# Side-chain swaps in a nanobody against a thioredoxin-like ferredoxin

Target, the thioredoxin-like [2Fe-2S] ferredoxin from Eubacterium: MKEIKICIGSACHVRGSYNVVEKFKDVVAARGLEDEVELVGSFCMDTCSDGVAVKYGDTIYNVKIDEVEAVLDEIMETN

Starting nanobody (VHH): QLQLVESGGGLVQAGGSLRLSCTASGFADYMGWFRQGPGKEREFVASIDVRLDLPYYADSVKGRFTISRDNAKNTLYLQMNSLKSEDTAVYYCAAGHSDWSPREEDYDYWGKGTRVTVSS

In silico complex, binder last:
């Protein structure tokens, strides 16, 4: 089970974390990955500057809605 | 205004499981669980953004506890697996409006708590 942390702190929340979370959910469902991927919230420590902070393992991505699919592809290729 | 009623606490052996429930009388933007162990400050356990159905967990419970909601019953759940003696605490259901936070001062409504005792 791959755990993807999506920042939902107040700054990220207002600026688009809802849309990014919804997009991740839609793509995971469309690809049938519900048994392989778990989406969880995370507290953002001033890392939401140009996109929503998304963390997998030790890697932090700043994700815009149109980048969600590419970020998920990269995560699924990582062990 | 908003009333929260917990249930499901009890005595359980280490390694065991227990499910806590919390029924809310109305809408909240966030709901969560806190706990206070003997001689300790109350600490965050897990919370969920009600609109997004997106959970957040304290590091100490990650992988062992699962937070979820039944929207039809307006009920919050905490599934606790692989329980350890350090999980012994009074568990409180909490709810808030506005900005999501793991900080207890940002939650406006609290239940009376349900006791969980994990014996070794």
């Amino acid at each position: 089970m791959k755990e993807i942390k999506i920042c939902i702190g107040s700054a990220c929340h207002v600026r688009g974390s809802y849309n990014v979370v919804e997009k991740f959910k839609d793509v995971v469902a469309a690809r049938g990955l519900e048994d392989e991927v778990e989406l969880v919230g995370s507290f953002c420590m001033d890392t939401c500057s140009d996109g929503v902070a998304v963390k997998y393992g030790d890697t932090i991505y700043n994700v815009k809605i149109d980048e969600v699919e590419a970020v998920l592809d990269e995560i699924m290729e990582t062990n | 205004q908003l009333q929260l009623v917990e249930s499901g606490g009890g005595l359980v052996q280490a390694g065991g499981s227990l499910r806590l429930s919390c029924t809310a009388s109305g809408f909240a933007d966030y709901m969560g669980w806190f706990r206070q162990g003997p001689g300790k400050e109350r600490e965050f356990v897990a919370s969920i953004d009600v609109r997004l159905d997106l959970p957040y967990y304290a590091d100490s419970v990650k992988g062992r506890f699962t937070i979820s909601r039944d929207n039809a019953k307006n009920t919050l759940y905490l599934q606790m697996n692989s329980l350890k003696s350090e999980d012994t605490a009074v568990y409180y259901c909490a709810a808030g409006h506005s900005d999501w936070s793991p900080r207890e001062e940002d939650y406006d409504y609290w239940g009376k708590g349900t006791r969980v005792t994990v014996s070794s």

The site spans a target helix bearing Y18, V21 and K25, a strand running from L39 to S42, and the loop residues I8 and F43. In the starting nanobody, R51 and L52 rest against the helix, L54, P55 and Y56 follow the strand, and W100 and P102 meet the loops. Numbering is sequential along each chain and follows no antibody scheme. All structures and changes in binding described here are computed, not measured.

## 1. Position 56

Swapping Y to Q at position 56 leaves predicted binding about the same. Tyrosine contacts target G41 and S42, whereas glutamine keeps only G41, which binder W100 now also reaches. The aromatic ring appears dispensable. The starting design remains the parent, meaning the best design so far, from which each candidate is made.

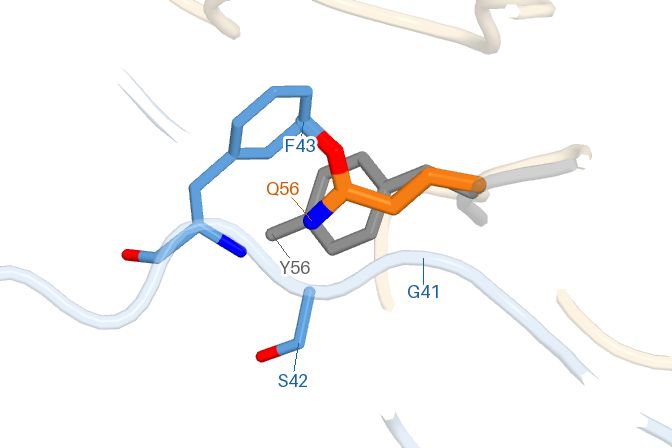
Y to Q at position 56 beside target G41, S42 and F43, with the old side chain gray, the new one orange and target residues blue. Only one of the repeated predictions is pictured each time, with dashes for its possible hydrogen bonds; the text goes by what most predictions agree on, which may be fewer bonds.

## 2. Positions 49, 53 and 56

Together, D to Y at position 49, D to E at position 53 and Y to R at position 56 are predicted to weaken binding. In the parent, D49 and D53 only graze target Y18 and K25, respectively, while Y56 lies on the strand. The candidate cannot be placed reliably on the target, so contacts do not identify a cause.

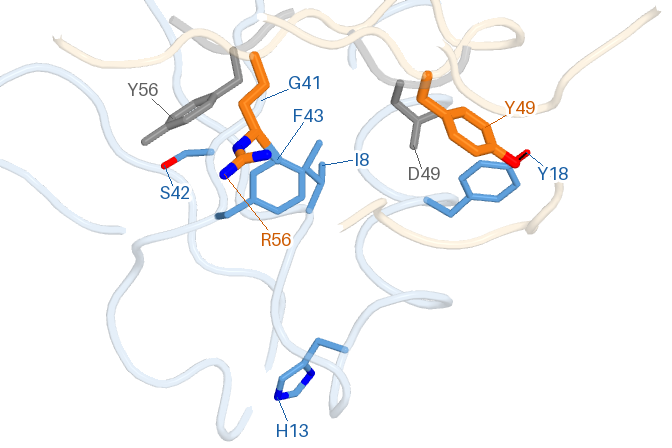
Y to R at position 56 and D to Y at position 49, with target Y18, G41 and S42.

## 3. Position 54

Computed binding goes down with L to W at position 54. The leucine sits between helix and strand, against target I8, V21, L39, V40 and G41. No dependable binding geometry emerges for tryptophan, which is probably too bulky for this hydrophobic hollow.

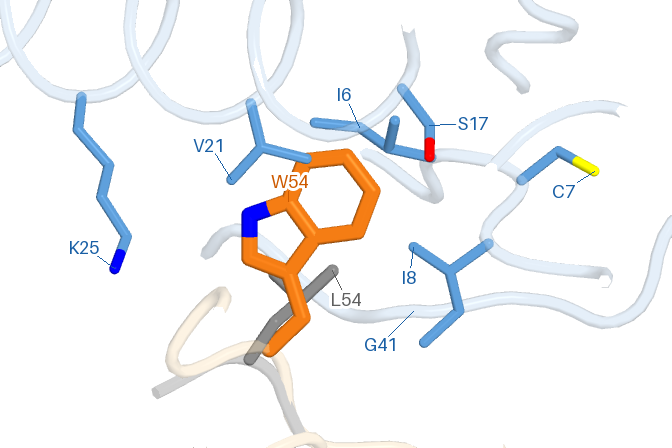
L to W at position 54, laid onto the parent's pose, among target I8, V21 and G41.

## 4. Position 55

The predicted effect of P to V at position 55 is negative. Proline leans on target V40 and forms a backbone-to-backbone hydrogen bond with G41. The candidate's placement is uncertain, but the proline ring may hold the main chain in a shape suited to that bond, a restraint valine lacks.

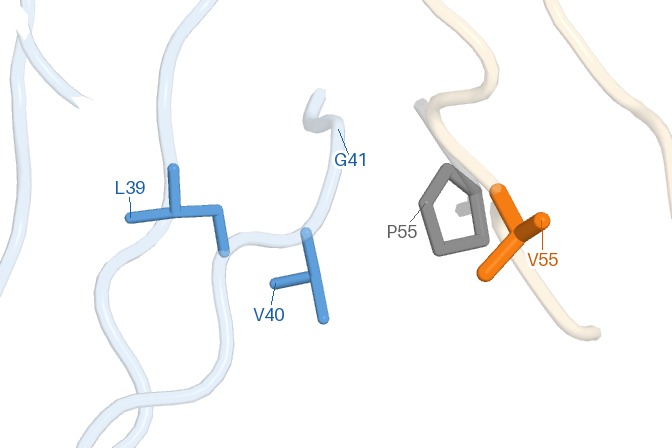
P to V at position 55 alongside target L39, V40 and G41.

## 5. Position 56

On its own, Y to R at position 56 is computed to be unfavorable. Tyrosine covers target G41 and S42, whereas the arginine candidate has no well-defined bound arrangement. Since glutamine is tolerated, arginine's length or positive charge is a likelier cause than loss of the ring.

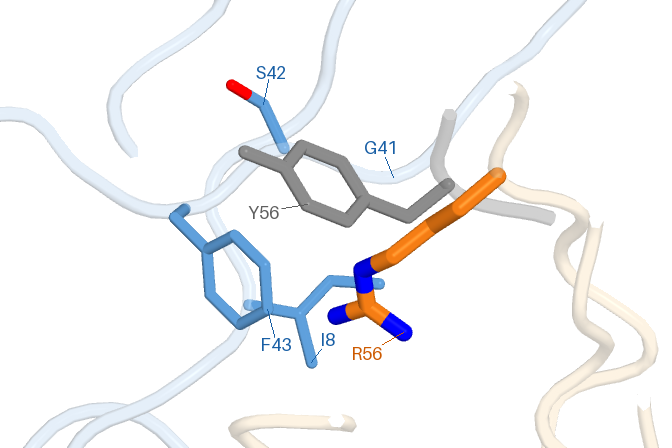
Y to R at position 56 near target I8, G41, S42 and F43.

## 6. Position 52

Changing L to W at position 52 is predicted to impair binding. Leucine nestles against Y18 and V21 on the target helix, and its backbone hydrogen-bonds to K25. The candidate yields no trustworthy complex, perhaps because the large indole cannot fit while preserving that bond.

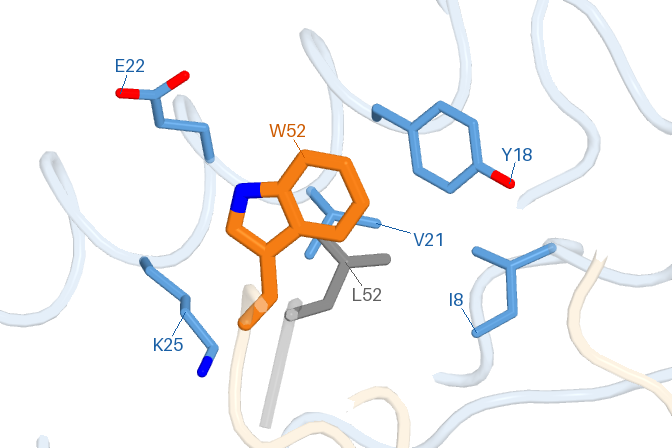
L to W at position 52 facing target Y18, V21, E22 and K25.

## 7. Position 52

With L to Y at position 52, computed binding again goes down. The model is too uncertain to show what replaces leucine's helix contacts. With both aromatic swaps disfavored, the surface around target Y18 and V21 seems to suit a smaller aliphatic side chain.

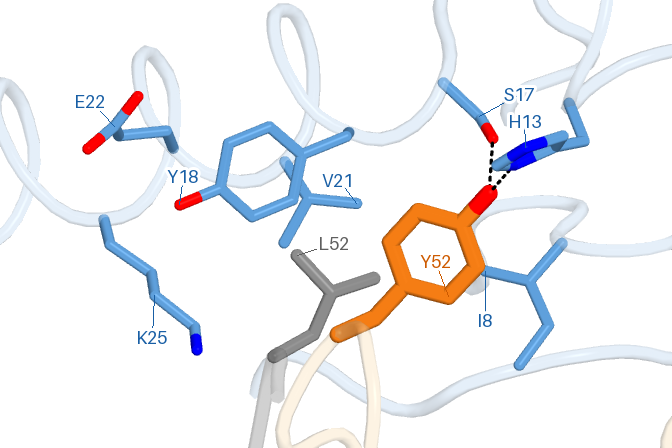
L to Y at position 52 beside target Y18, V21 and K25.

## 8. Positions 97, 98 and 99

This candidate combines H to S at position 97, S to T at position 98 and D to Y at position 99, and the predicted effect is negative. The parent's H97 and S98 make no persistent target contact, and D99 merely brushes target S10. The candidate's orientation is unresolved, so contacts offer no explanation, although the binder loop may change shape.

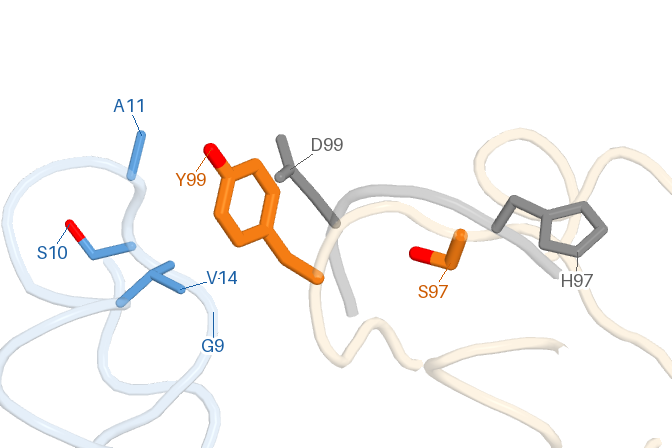
D to Y at position 99 and H to S at position 97, with target G9, S10, A11 and V14.

## 9. Position 100

Computed binding is essentially unchanged by W to F at position 100. Both rings lie against target I8 and F43, suggesting that this hydrophobic patch does not need the whole indole. The starting design is still the parent.

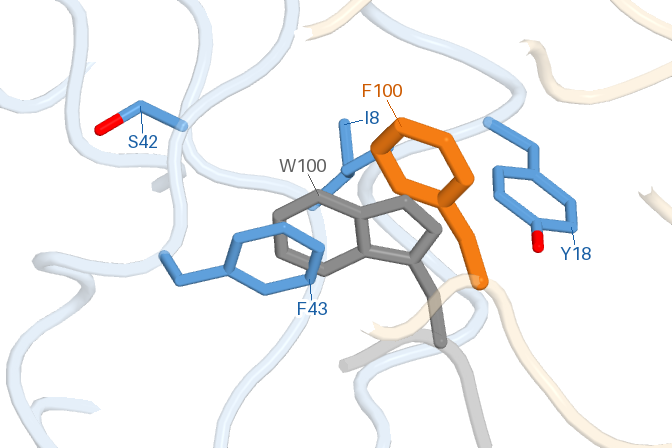
W to F at position 100 with target I8, Y18, S42 and F43.

## 10. Positions 49, 56 and 99

The combination of D to V at position 49, Y to Q at position 56 and D to Y at position 99 is predicted to strengthen binding greatly. Both aspartates hardly engage the target, but V49 now contacts target Y18, and Y99 lies against H13 and Y18. Q56 keeps target G41 and trades S42 for I8. Binder W100 also gains contact with target S42 and a hydrogen bond from its own backbone to Y18.

Replacing carboxylates with uncharged groups that can cover the target's Y18 ring plausibly explains the gain. No single swap can take the credit, however: Q56 alone is neutral, and Y99 also appears in the unfavorable candidate 8. All three carry forward into the new parent.

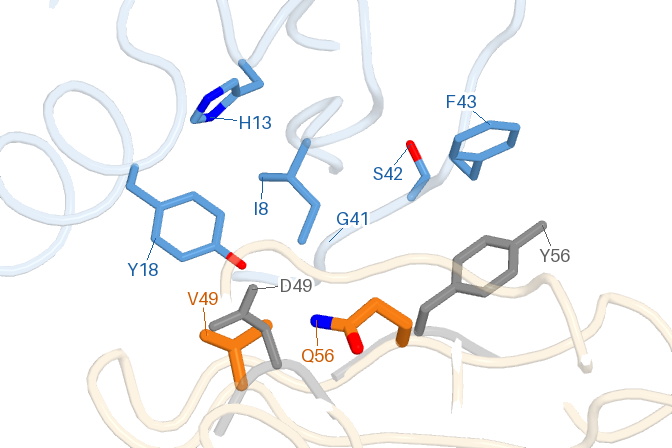
Y to Q at position 56 and D to V at position 49, with target I8, H13, Y18 and G41.

## 11. Positions 51, 54 and 56

With R to W at position 51, L to V at position 54 and Q to T at position 56, computed binding goes down sharply. In the parent, R51 only skims target Y18, L54 fills the space between helix and strand, and Q56 meets target I8 and G41. No reliable complex is obtained. The shorter, beta-branched valine and threonine may underfill their sites, but their effects cannot be separated from that of W51.

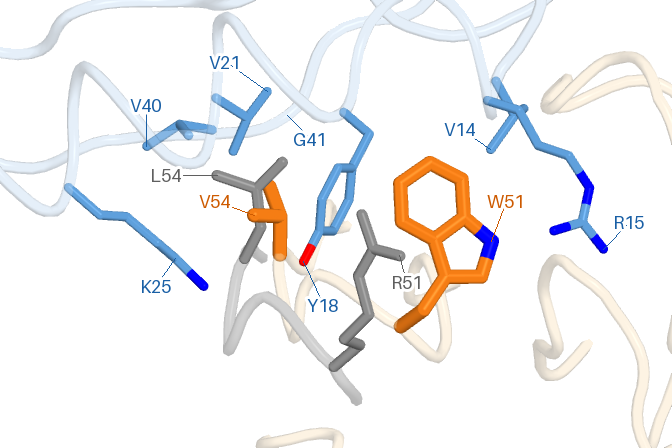
L to V at position 54 and R to W at position 51, with target Y18, V21, V40 and G41.

## 12. Positions 98, 99 and 100

Swapping S to E at position 98, Y to D at position 99 and W to F at position 100 is computed to be unfavorable. Neither E98 nor D99 holds a target contact, so tyrosine's coverage of target H13 and Y18 disappears. F100 retains target I8 and F43 but loses S42 and the hydrogen bond to Y18, while binder Q56 gains F43. Losing Y99 is a plausible cause, though it is not tested alone.

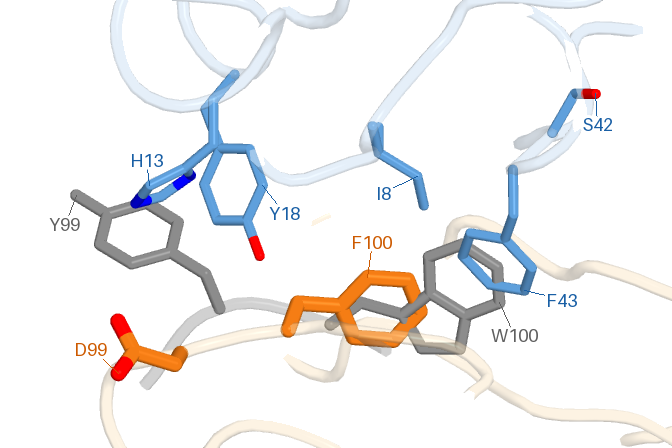
W to F at position 100 and Y to D at position 99, with target I8, H13, Y18 and F43.

## 13. Position 51

The swap of R to N at position 51 is predicted to weaken binding. Arginine has only glancing contact with target Y18, as asparagine does with E22, so packing explains little. Removing a positive charge near the acidic target E22 may matter.

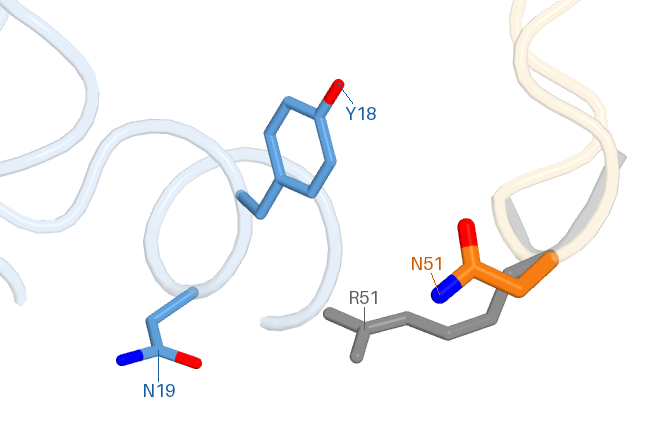
R to N at position 51 near target Y18 and N19.

## 14. Position 100

Changing W to V at position 100 is predicted to improve binding. Valine gives up target S42 but keeps I8, F43 and the backbone hydrogen bond to Y18. Binder F44 and Q56 both gain contact with target F43, suggesting that the smaller side chain lets them close around that ring. This candidate becomes the parent.

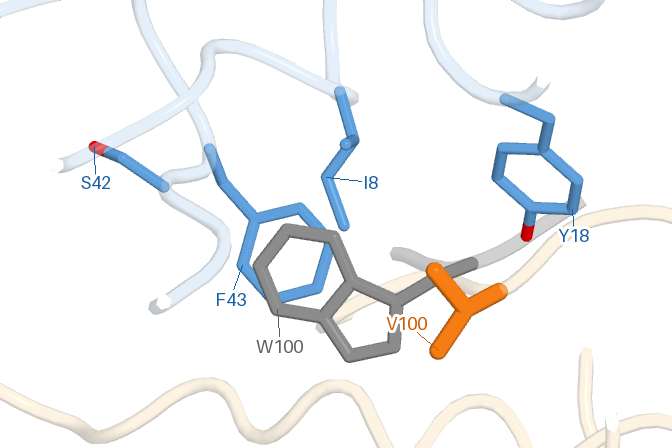
W to V at position 100 among target I8, Y18, S42 and F43.

## 15. Position 101

For S to F at position 101, the predicted effect is strongly negative. Serine scarcely reaches target F43, whereas phenylalanine contacts both G9 and F43. Binder R51 and K62 also gain contact with target Y18 and E3, respectively. However, binder F44 loses target F43, V100 loses I8, and R51 loses the salt bridge it makes to E22 in the parent. The added ring appears to shift the interface, displacing interactions worth more than those it creates.

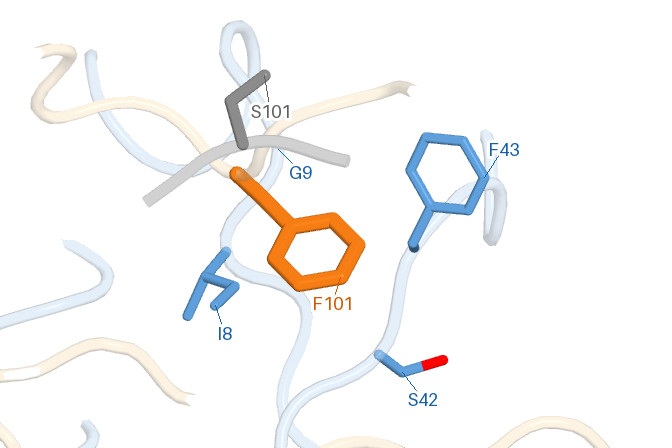
S to F at position 101 with target I8, G9, S42 and F43.

## 16. Position 98

Computed binding goes up with S to G at position 98, and the swap is kept. Serine makes marginal contact with target Y18 and glycine has no stable target contact, so contacts do not explain the gain. Glycine's backbone freedom may help neighboring Y99 and V100 settle.

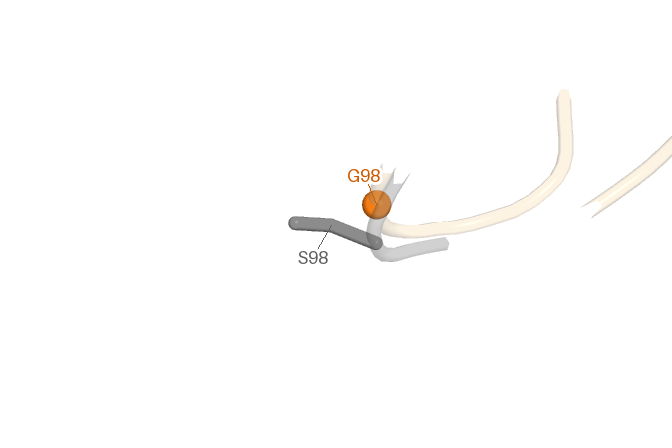
S to G at position 98, with no target residue near enough to be drawn.

## The resulting design

The best design overall is candidate 16: QLQLVESGGGLVQAGGSLRLSCTASGFADYMGWFRQGPGKEREFVASIVVRLDLPQYADSVKGRFTISRDNAKNTLYLQMNSLKSEDTAVYYCAAGHGYVSPREEDYDYWGKGTRVTVSS

It differs from the start by V49, Q56, G98, Y99 and V100. Its predicted binding is far stronger, and its interface is modelled with confidence.

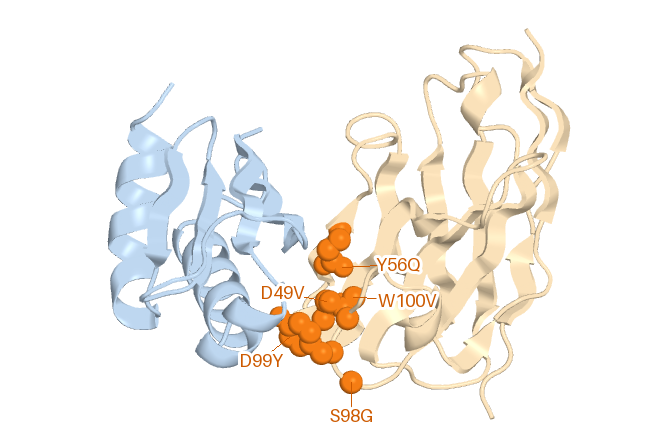
The whole final complex, with the target pale blue, the binder pale orange and side chains that differ from the start as orange spheres.

## What this target wants from a binder

The predictions favor a closely fitted hydrophobic center, with binder L52 on the helix, L54 between helix and strand, and P55 pairing its backbone with target G41. Around target Y18 they favor V49 and Y99 over aspartates, as part of a set with neutral Q56 on the strand. In the final model, Y99 also covers target H13 and hydrogen-bonds to the backbone of I8.

At target F43, a compact hydrophobic V100 is preferred, accompanied by binder F44, Q56 and P102, with small residues at positions 98 and 101. Binder R51 and K62 add modelled salt bridges to target E22 and E3, respectively.

The predictions disfavor large aromatics at binder positions 52, 54 and 101, arginine at 56, valine at 55 and asparagine at 51. Extra bulk is best avoided where it displaces existing interactions, even if it brings new contacts.